Designing a nanobody against Aquimarina acylphosphatase

The starting design is a nanobody (VHH) modelled against acylphosphatase from Aquimarina, gripping it with CDR loops and framework alike. All structures and binding outcomes here are computer predictions, not laboratory measurements. Numbering runs sequentially along each chain, without an antibody scheme.

Target: MTKHYNITVKGIVQGVWYRKNTLEKAKQLNINGFVMNMPNGDVYVEAEGTSKQLNDLLEWCATGPEFAQVDTVSFEESHMKSFTDFEIRH

Starting design: EVQLVESGGGLVQPGGSLRLSCAASGYIYSDQPPGWYRQAPGKGREFVAAIQYNGNTNYADSVKGRFTISRDNSKNTVYLQMNSLRAEDTAVYYCAADSDDPDVDDYWGQGTQVTVSS

Structure prediction before any mutation:
């Protein structure tokens, strides 16, 4: 069963290739959605997949790419938007 | 052709200061100005500082309070003011643009050596 998570990542997460690495990880996990930089310095992700796929993504988000320093990862379940790919949004 | 050129490195005593510059030429596919990264001998590259177009800054914990990143829109240049330098700051300092676009090559400068030694 596919679910939809809205994910917020706080920390040193912009300017560290976070979005590019999130895209690569989502493709590895077969997750659809998007990632973007927020004006407040956060990275925001909407992701759709199975509970296992989404939990694996959340676990990765807590570590992030090599240059990142992740302080918190939070999420909430929301309604499906039925994304068909994973993209970086600006 | 896109180039990032660092300058301002050198030899300095502990407690000293240096100001690095990163001049960008050509078009860089990035929604962020170039940031600063460094590599000490025998270690991997690490993040130092980044600045967003809206003025928000981020610093590695090891440099907070000592280093300041800034930019000059008129010169297409990003600066790193390094104060209270320590031996552990010895590294090659690079600027690079985080494009977050998988279709665009990452752009790294050639680096400038900073050596902190008494």
């Amino acid at each position: 069963m596919t679910k939809h998570y809205n994910i917020t990542v706080k920390g040193i997460v912009q300017g560290v290739w976070y979005r590019k690495n999130t895209l690569e990880k989502a493709k590895q996990l077969n997750i659809n959605g998007f990632v973007m930089n927020m004006p407040n310095g956060d990275v925001y992700v909407e992701a759709e997949g199975t509970s296992k796929q989404l939990n694996d993504l959340l676990e990765w988000c807590a570590t992030g790419p090599e240059f990142a320093q992740v302080d918190t990862v939070s999420f909430e379940e929301s309604h499906m938007k039925s994304f068909t790919d994973f993209e970086i949004r600006h | 052709e896109v180039q990032l050129v660092e300058s301002g490195g050198g030899l300095v005593q502990p407690g000293g200061s240096l100001r690095l510059s990163c001049a960008a030429s050509g078009y860089i596919y990035s929604d962020q100005p170039p940031g600063w990264y460094r590599q000490a001998p025998g270690k991997g590259r690490e993040f130092v500082a980044a600045i967003q177009y809206n003025g928000n800054t981020n610093y590695a914990d090891s440099v907070k309070g000592r280093f300041t990143i800034s930019r000059d829109n008129s010169k297409n240049t990003v600066y790193l003011q390094m104060n209270s330098l320590r031996a552990e700051d010895t590294a090659v300092y690079y600027c690079a643009a985080d494009s977050d676009d998988p279709d665009v090559d990452d752009y790294w400068g050639q680096g400038t050596q900073v050596t902190v030694s008494s």

The binder's Tyr37, Ala96, Asp98, Asp106 and Trp108 gather around Trp17, in a target loop. Its framework Phe47 covers target Ile12 and Val16, while its aspartates form salt bridges with Arg19 and Lys20 on a target helix. This design is the current lead as the trials begin.

Problem 1. The edits are A50P+D100T. In CDR2, Ala50 has no steady target contact; in CDR3, Asp100 pairs with target Arg19. Is the variant predicted to be worth synthesizing for tighter binding?

Solution. Yes, likely worth it, and it becomes the current lead. Pro50 rests on target Gly15, Thr100 meets target Ile88 and His90, and binder Tyr29 and Tyr53 gain contacts. The added packing may outweigh the lost salt bridge.

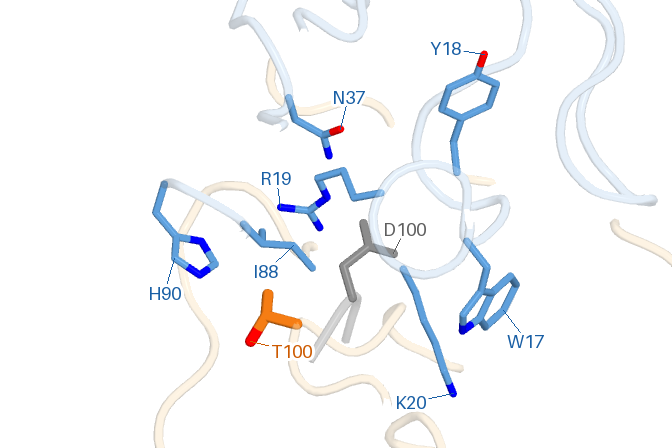
D100T near target Arg19, Ile88 and His90, with the old side chain gray, the new one orange and target residues blue. Dashes in these pictures mark polar contacts in a single prediction; the text follows the consensus of the predictions, so the two can differ.

Problem 2. Take Y53F+N54Y+D98T. In CDR2, Tyr53 lies along target Asn37, Met38 and Pro39, and Asn54 hydrogen-bonds to the Pro39 backbone. CDR3's Asp98 engages target Gly15, Trp17 and Arg19. Which ranks higher in predicted binding, variant or current lead?

Solution. The current lead, by far. The variant finds no reliable placement. Losing Asp98's charge is a plausible cause, but the edits cannot be separated.

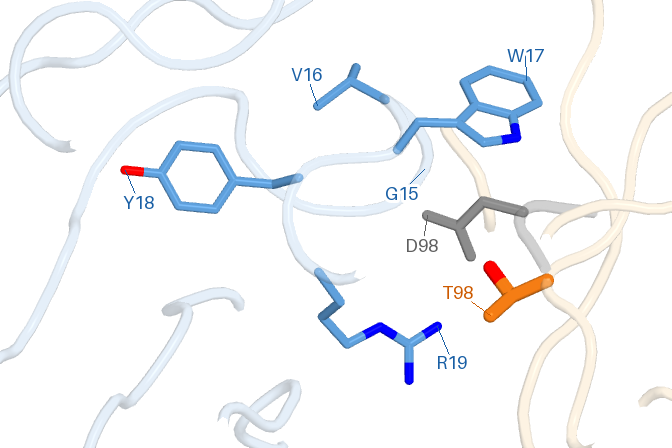
D98T, overlaid on the earlier pose, beside target Gly15, Trp17 and Arg19.

Problem 3. Consider Y53W+D106Y. Tyr53 covers target Asn37 through Pro39, and CDR3's Asp106 hydrogen-bonds to target Trp17. Which way does predicted affinity shift?

Solution. Steeply downward. No dependable pose emerges, so there are no contacts to explain the drop.

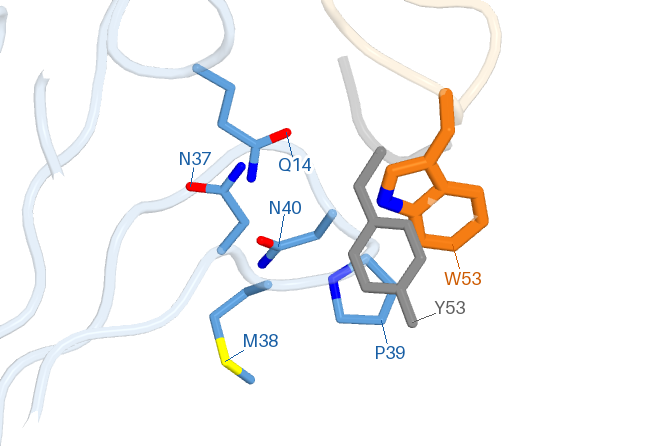
Y53W, overlaid on the earlier pose, beside target Asn37, Met38 and Pro39.

Problem 4. Now take Y53W+N58P, with Tyr53 as before and CDR2's Asn58 against target Ile12. Would modelled binding be worse or better?

Solution. Better, and both edits carry forward. Trp53 and Pro58 keep their predecessors' contacts, binder Gln52 reaches target Gln14, and binder Asn54 moves its hydrogen bond to the target Asn40 backbone. A broader ring and stiffer loop may seat CDR2 better. Evidently tryptophan at 53 is not harmful in every setting.

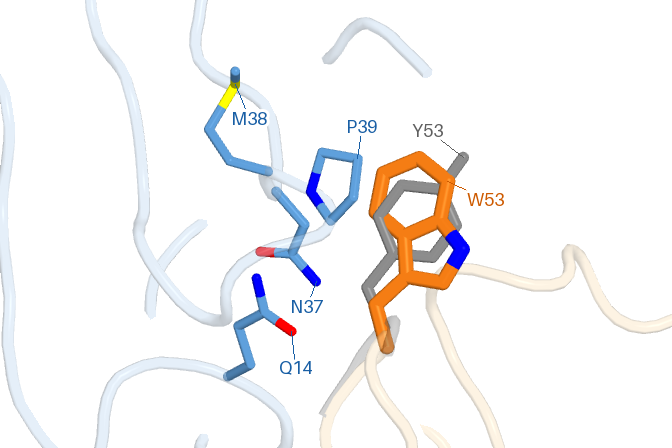
Y53W beside target Gln14, Asn37, Met38 and Pro39.

Problem 5. The edits are Y29N+Q52A+N54Q. CDR1's Tyr29 touches target His90, Gln52 meets target Gln14, and Asn54 bonds to the target Asn40 backbone. In which direction is computed binding pushed?

Solution. Far downward, with no trustworthy pose. Disturbing these scattered supports together may be too much.

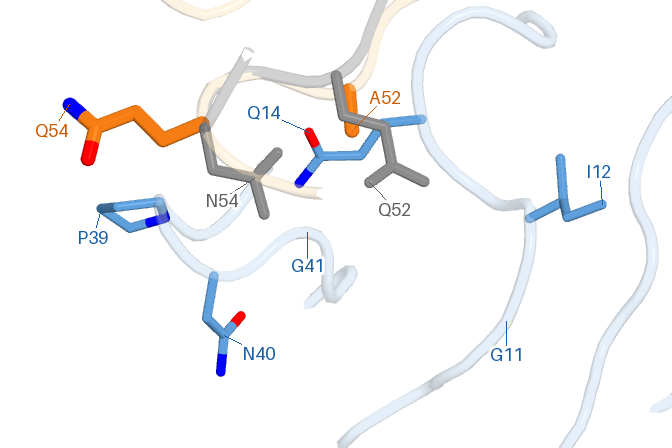
Q52A+N54Q near target Gln14, Pro39 and Asn40.

Problem 6. Consider Y29D+W53S. Tyr29 leans on target His90, and Trp53 spans target Asn37 through Pro39. Do the predictions justify making this variant?

Solution. No, it probably binds worse. Asp29 has no lasting contact, and Ser53 adds a hydrogen bond to target Gln14 but leaves the Asn37 stretch uncovered. That bond seems poor compensation for the lost aromatic surfaces.

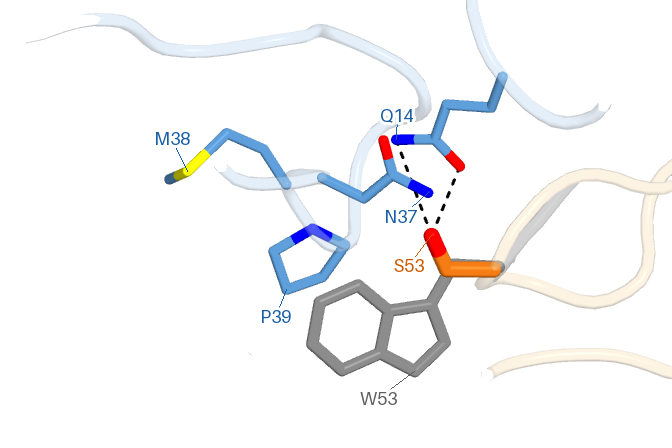
W53S beside target Gln14, Asn37, Met38 and Pro39.

Problem 7. Take P50T+Y59R+D106Y. Pro50 sits on target Gly15, CDR2's Tyr59 has no steady partner, and Asp106 bonds to target Trp17 and Lys20. Is the variant or the current lead predicted to bind more strongly?

Solution. The variant appears stronger and becomes the current lead. Tyr106 lies against Trp17 and Lys20, Thr50 and Arg59 only graze the target, and binder Gln32 regains its bond to the Gly15 backbone. Tyrosine's ring may suit the indole and the lysine's carbon chain, though credit cannot be divided. Since D106Y also featured in trial 3, context seems to matter.

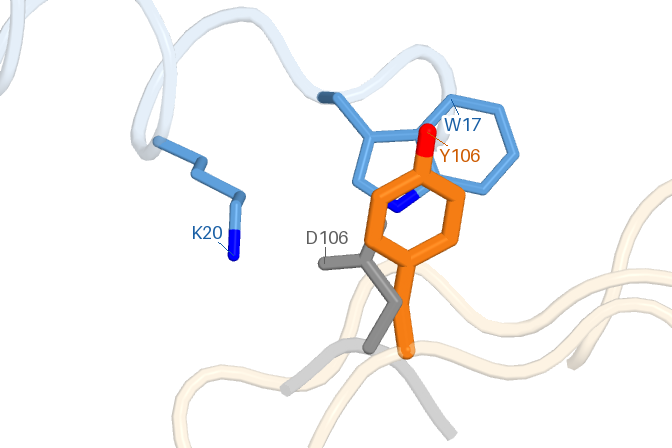
D106Y beside target Trp17 and Lys20.

Problem 8. The edits are N54L+Y106F. Asn54 hydrogen-bonds with the backbone of target Pro39 and Asn40; Tyr106 contacts target Trp17 and Lys20. Where does predicted affinity go?

Solution. Sharply down. Leu54 merely touches Pro39, and Phe106 keeps only Trp17. Each edit removes a polar group, and either loss could matter.

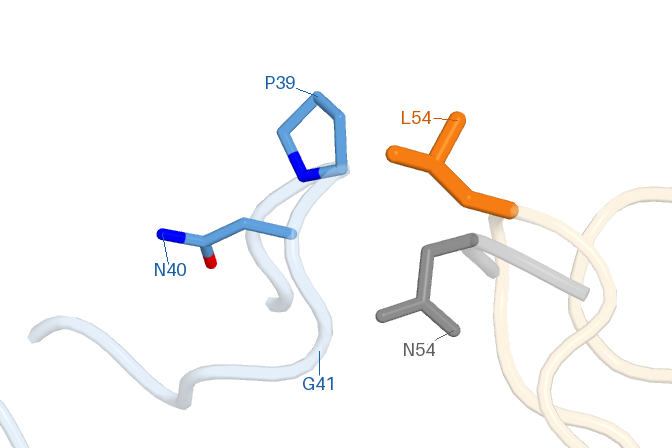
N54L beside target Pro39, Asn40 and Gly41.

Problem 9. Consider D31E+N54M. CDR1's Asp31 pairs with target Arg19, and Asn54 holds the target backbone at Pro39 and Asn40. Would the variant be expected to bind worse or better?

Solution. Worse. Glu31 keeps the salt bridge and adds a bond to target His90, but Met54 only rests on Pro39, and binder Gln52 loses its bond to target Gly11. Suspicion falls on position 54, since methionine cannot copy asparagine's amide bonding.

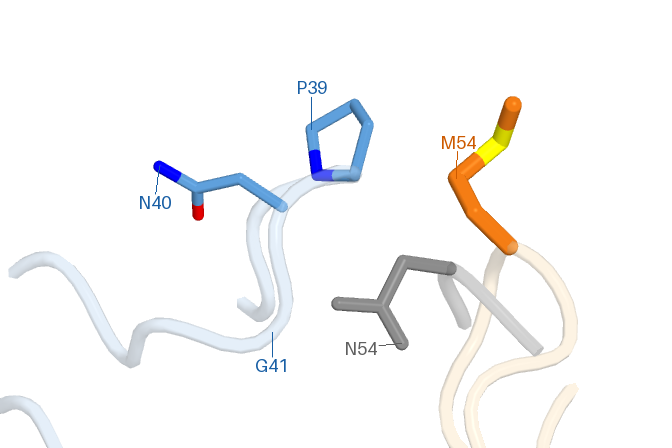
N54M beside target Pro39, Asn40 and Gly41.

Problem 10. Take W53F+N54Y. Trp53 covers target Asn37 through Pro39, and Asn54 bonds to Pro39 and Asn40. Which way does this push modelled binding?

Solution. Strongly downward. Both new rings touch Pro39, but the contacts with Asn37, Met38 and Asn40 vanish. This patch appears to want breadth at 53 and a compact polar group at 54.

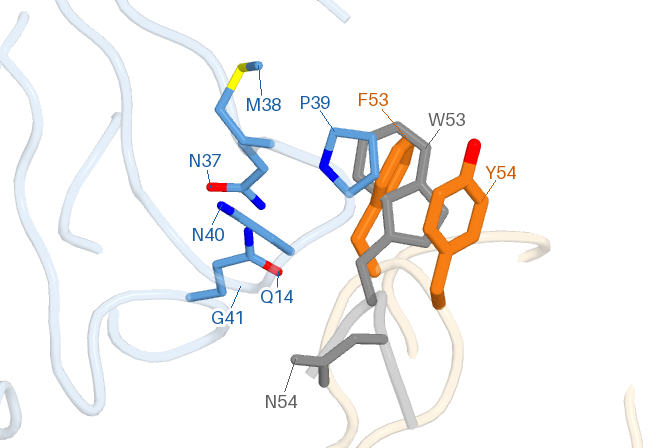
W53F+N54Y beside target Asn37, Met38, Pro39 and Asn40.

Problem 11. The edits are R59K+T100L. Arg59 brushes target Ile12, while Thr100 touches target Ile88 and hydrogen-bonds to His90. Is this worth synthesizing, on predicted binding?

Solution. No, it probably binds much worse. Lys59 has no steady partner, and Leu100 touches His90 without the hydrogen bond or the Ile88 contact. Threonine's small size and hydroxyl may fit better, though R59K could contribute.

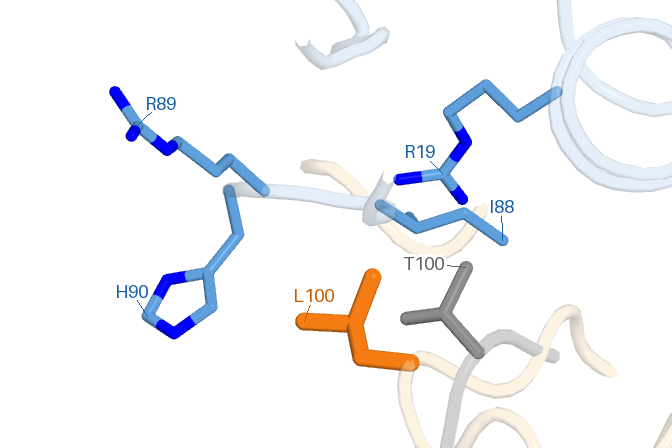
T100L near target Arg19, Ile88 and His90.

Problem 12. Consider S30G+Y106E. CDR1's Ser30 makes no regular contact, and Tyr106 lies against target Trp17 and Lys20. How does the variant rank against the current lead in predicted binding?

Solution. They look equivalent, so the current lead stays. Gly30 remains uninvolved, while Glu106 touches Trp17 and forms a salt bridge with Lys20. Charge pairing can apparently stand in for ring packing here.

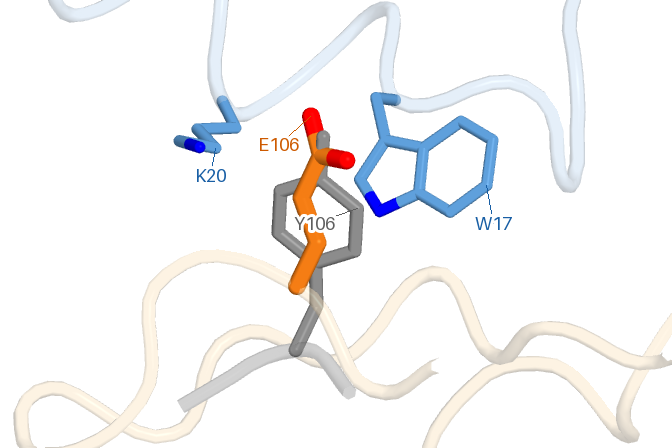
Y106E beside target Trp17 and Lys20.

Problem 13. Take D98Y+T100K. Asp98 bonds to the target backbone from Gly15 to Trp17 and pairs with Arg19; Thr100 meets target Ile88 and His90. In which direction should computed affinity move?

Solution. Far downward, and the complex cannot be placed reliably. A bulky ring probably cannot replace a carboxylate nestled against the loop's backbone, and lysine near Arg19 may add repulsion.

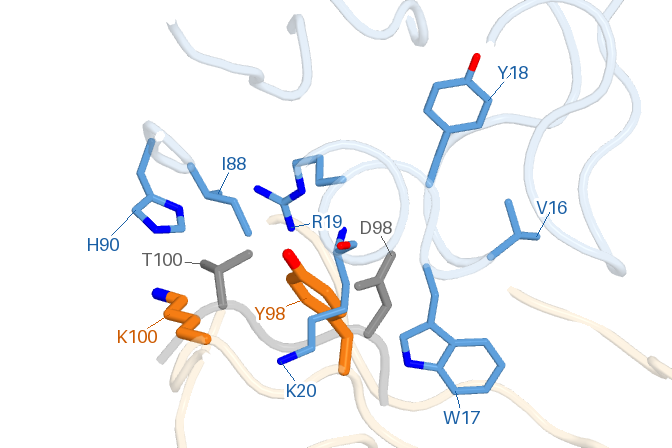
D98Y+T100K near target Trp17, Arg19, Ile88 and His90.

Problem 14. The edits are P58A+Y106L. Pro58 touches target Ile12, and Tyr106 touches target Trp17 and Lys20. Is predicted binding worse or better?

Solution. Much worse. Ala58 still reaches Ile12, but Leu106 keeps only Trp17. Like phenylalanine, leucine lacks a polar tip and lets go of Lys20, which may matter, as may losing proline's rigidity.

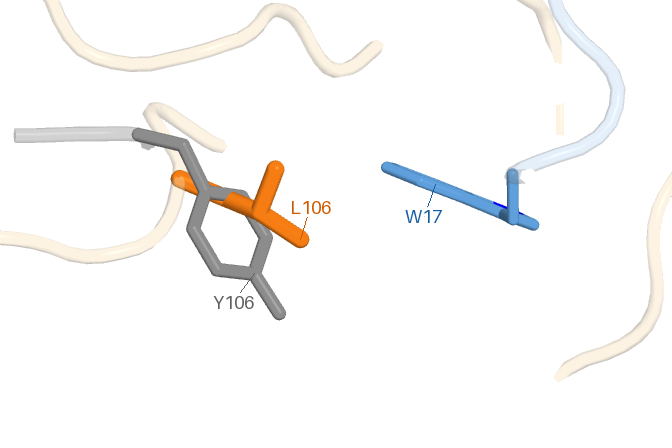
Y106L beside target Trp17, with the old binder overlaid on the new pose.

Problem 15. Consider Q32L+N54Y. CDR1's Gln32 bonds to the target Gly15 backbone, and Asn54 to that of Pro39 and Asn40. Which way is computed binding pushed?

Solution. Heavily downward. Leu32 touches target Gln14 and Tyr54 touches Pro39, neither with a hydrogen bond, and binder Trp53 and Asp98 also lose bonds to the target loop. Hydrophobic bulk seems a poor match for exposed backbone.

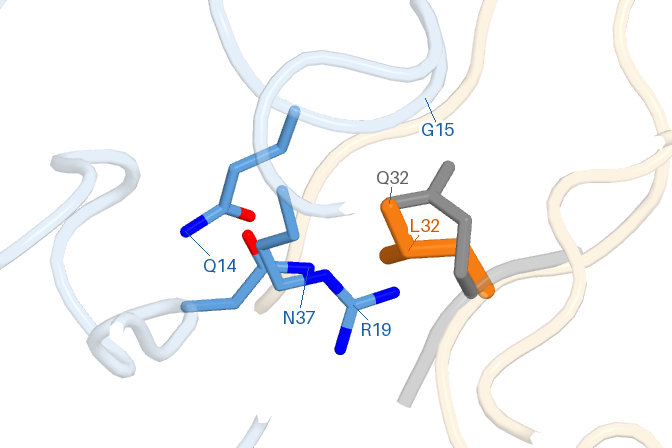
Q32L near target Gln14 and Gly15.

Problem 16. Take A97L+S99T, both in CDR3. Ala97 bonds through its backbone to target Trp17, and Ser99 has no steady contact. Is this variant worth making for tighter predicted binding?

Solution. Yes, likely so, and it becomes the current lead. Leu97 keeps the backbone bond, and Thr99 only skims target Trp17 and Arg19. Binder Asp31 and Pro33 gain contacts while Gln32 loses its own. The contacts do not clearly explain the gain; the edits may help shape the loop around Asp98.

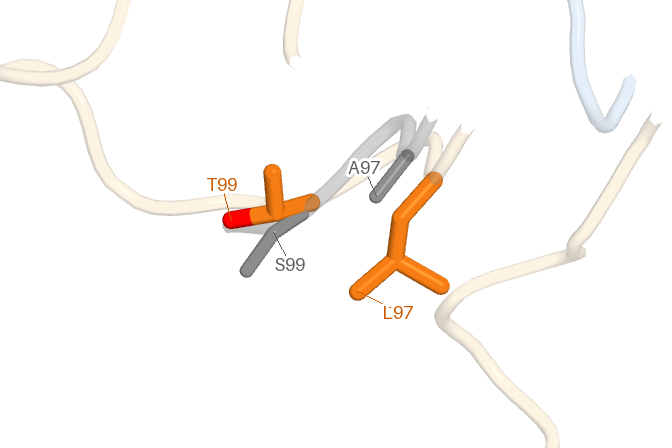
A97L+S99T, with no target residue near enough to be drawn.

That variant is the best design overall, with a confidently modelled interface and predicted binding far better than the start. It carries A50T+Y53W+N58P+Y59R+A97L+S99T+D100T+D106Y.

Final design: EVQLVESGGGLVQPGGSLRLSCAASGYIYSDQPPGWYRQAPGKGREFVATIQWNGNTPRADSVKGRFTISRDNSKNTVYLQMNSLRAEDTAVYYCALDTTDPDVDYYWGQGTQVTVSS

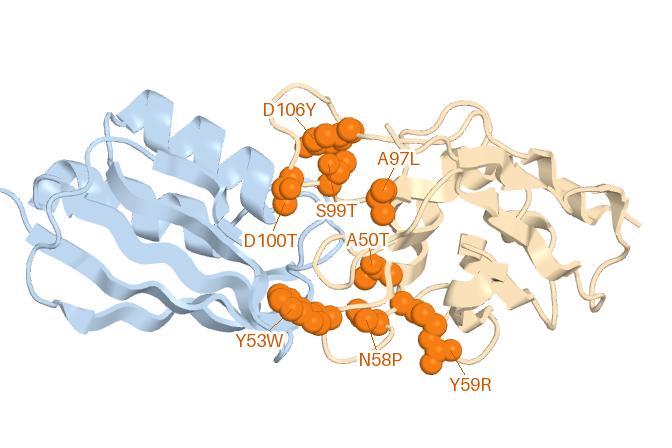
The final complex, with the target pale blue, the binder pale orange and side chains that differ from the start as orange spheres.

What does this target want? Every trial combines edits, so these preferences are inferences. The predictions favor Asp98 against the target's Gly15 to Trp17 backbone and Arg19, with framework Tyr37 and Trp108 around target Trp17 and Phe67, and Phe47 over Ile12 and Val16. In CDR2 they favor a large aromatic at 53 across target Asn37 through Pro39, asparagine at 54 to bond with the backbone, and proline at 58 beside Ile12. In CDR3 they favor a small polar threonine at 100, by target Ile88 and His90, and a polar-tipped residue at 106 that reaches both Trp17 and Lys20, either tyrosine or glutamate.

They disfavor replacing Asp98 or Asn54, shrinking the ring at 53, putting long side chains at 100, and using a purely hydrophobic residue at 106.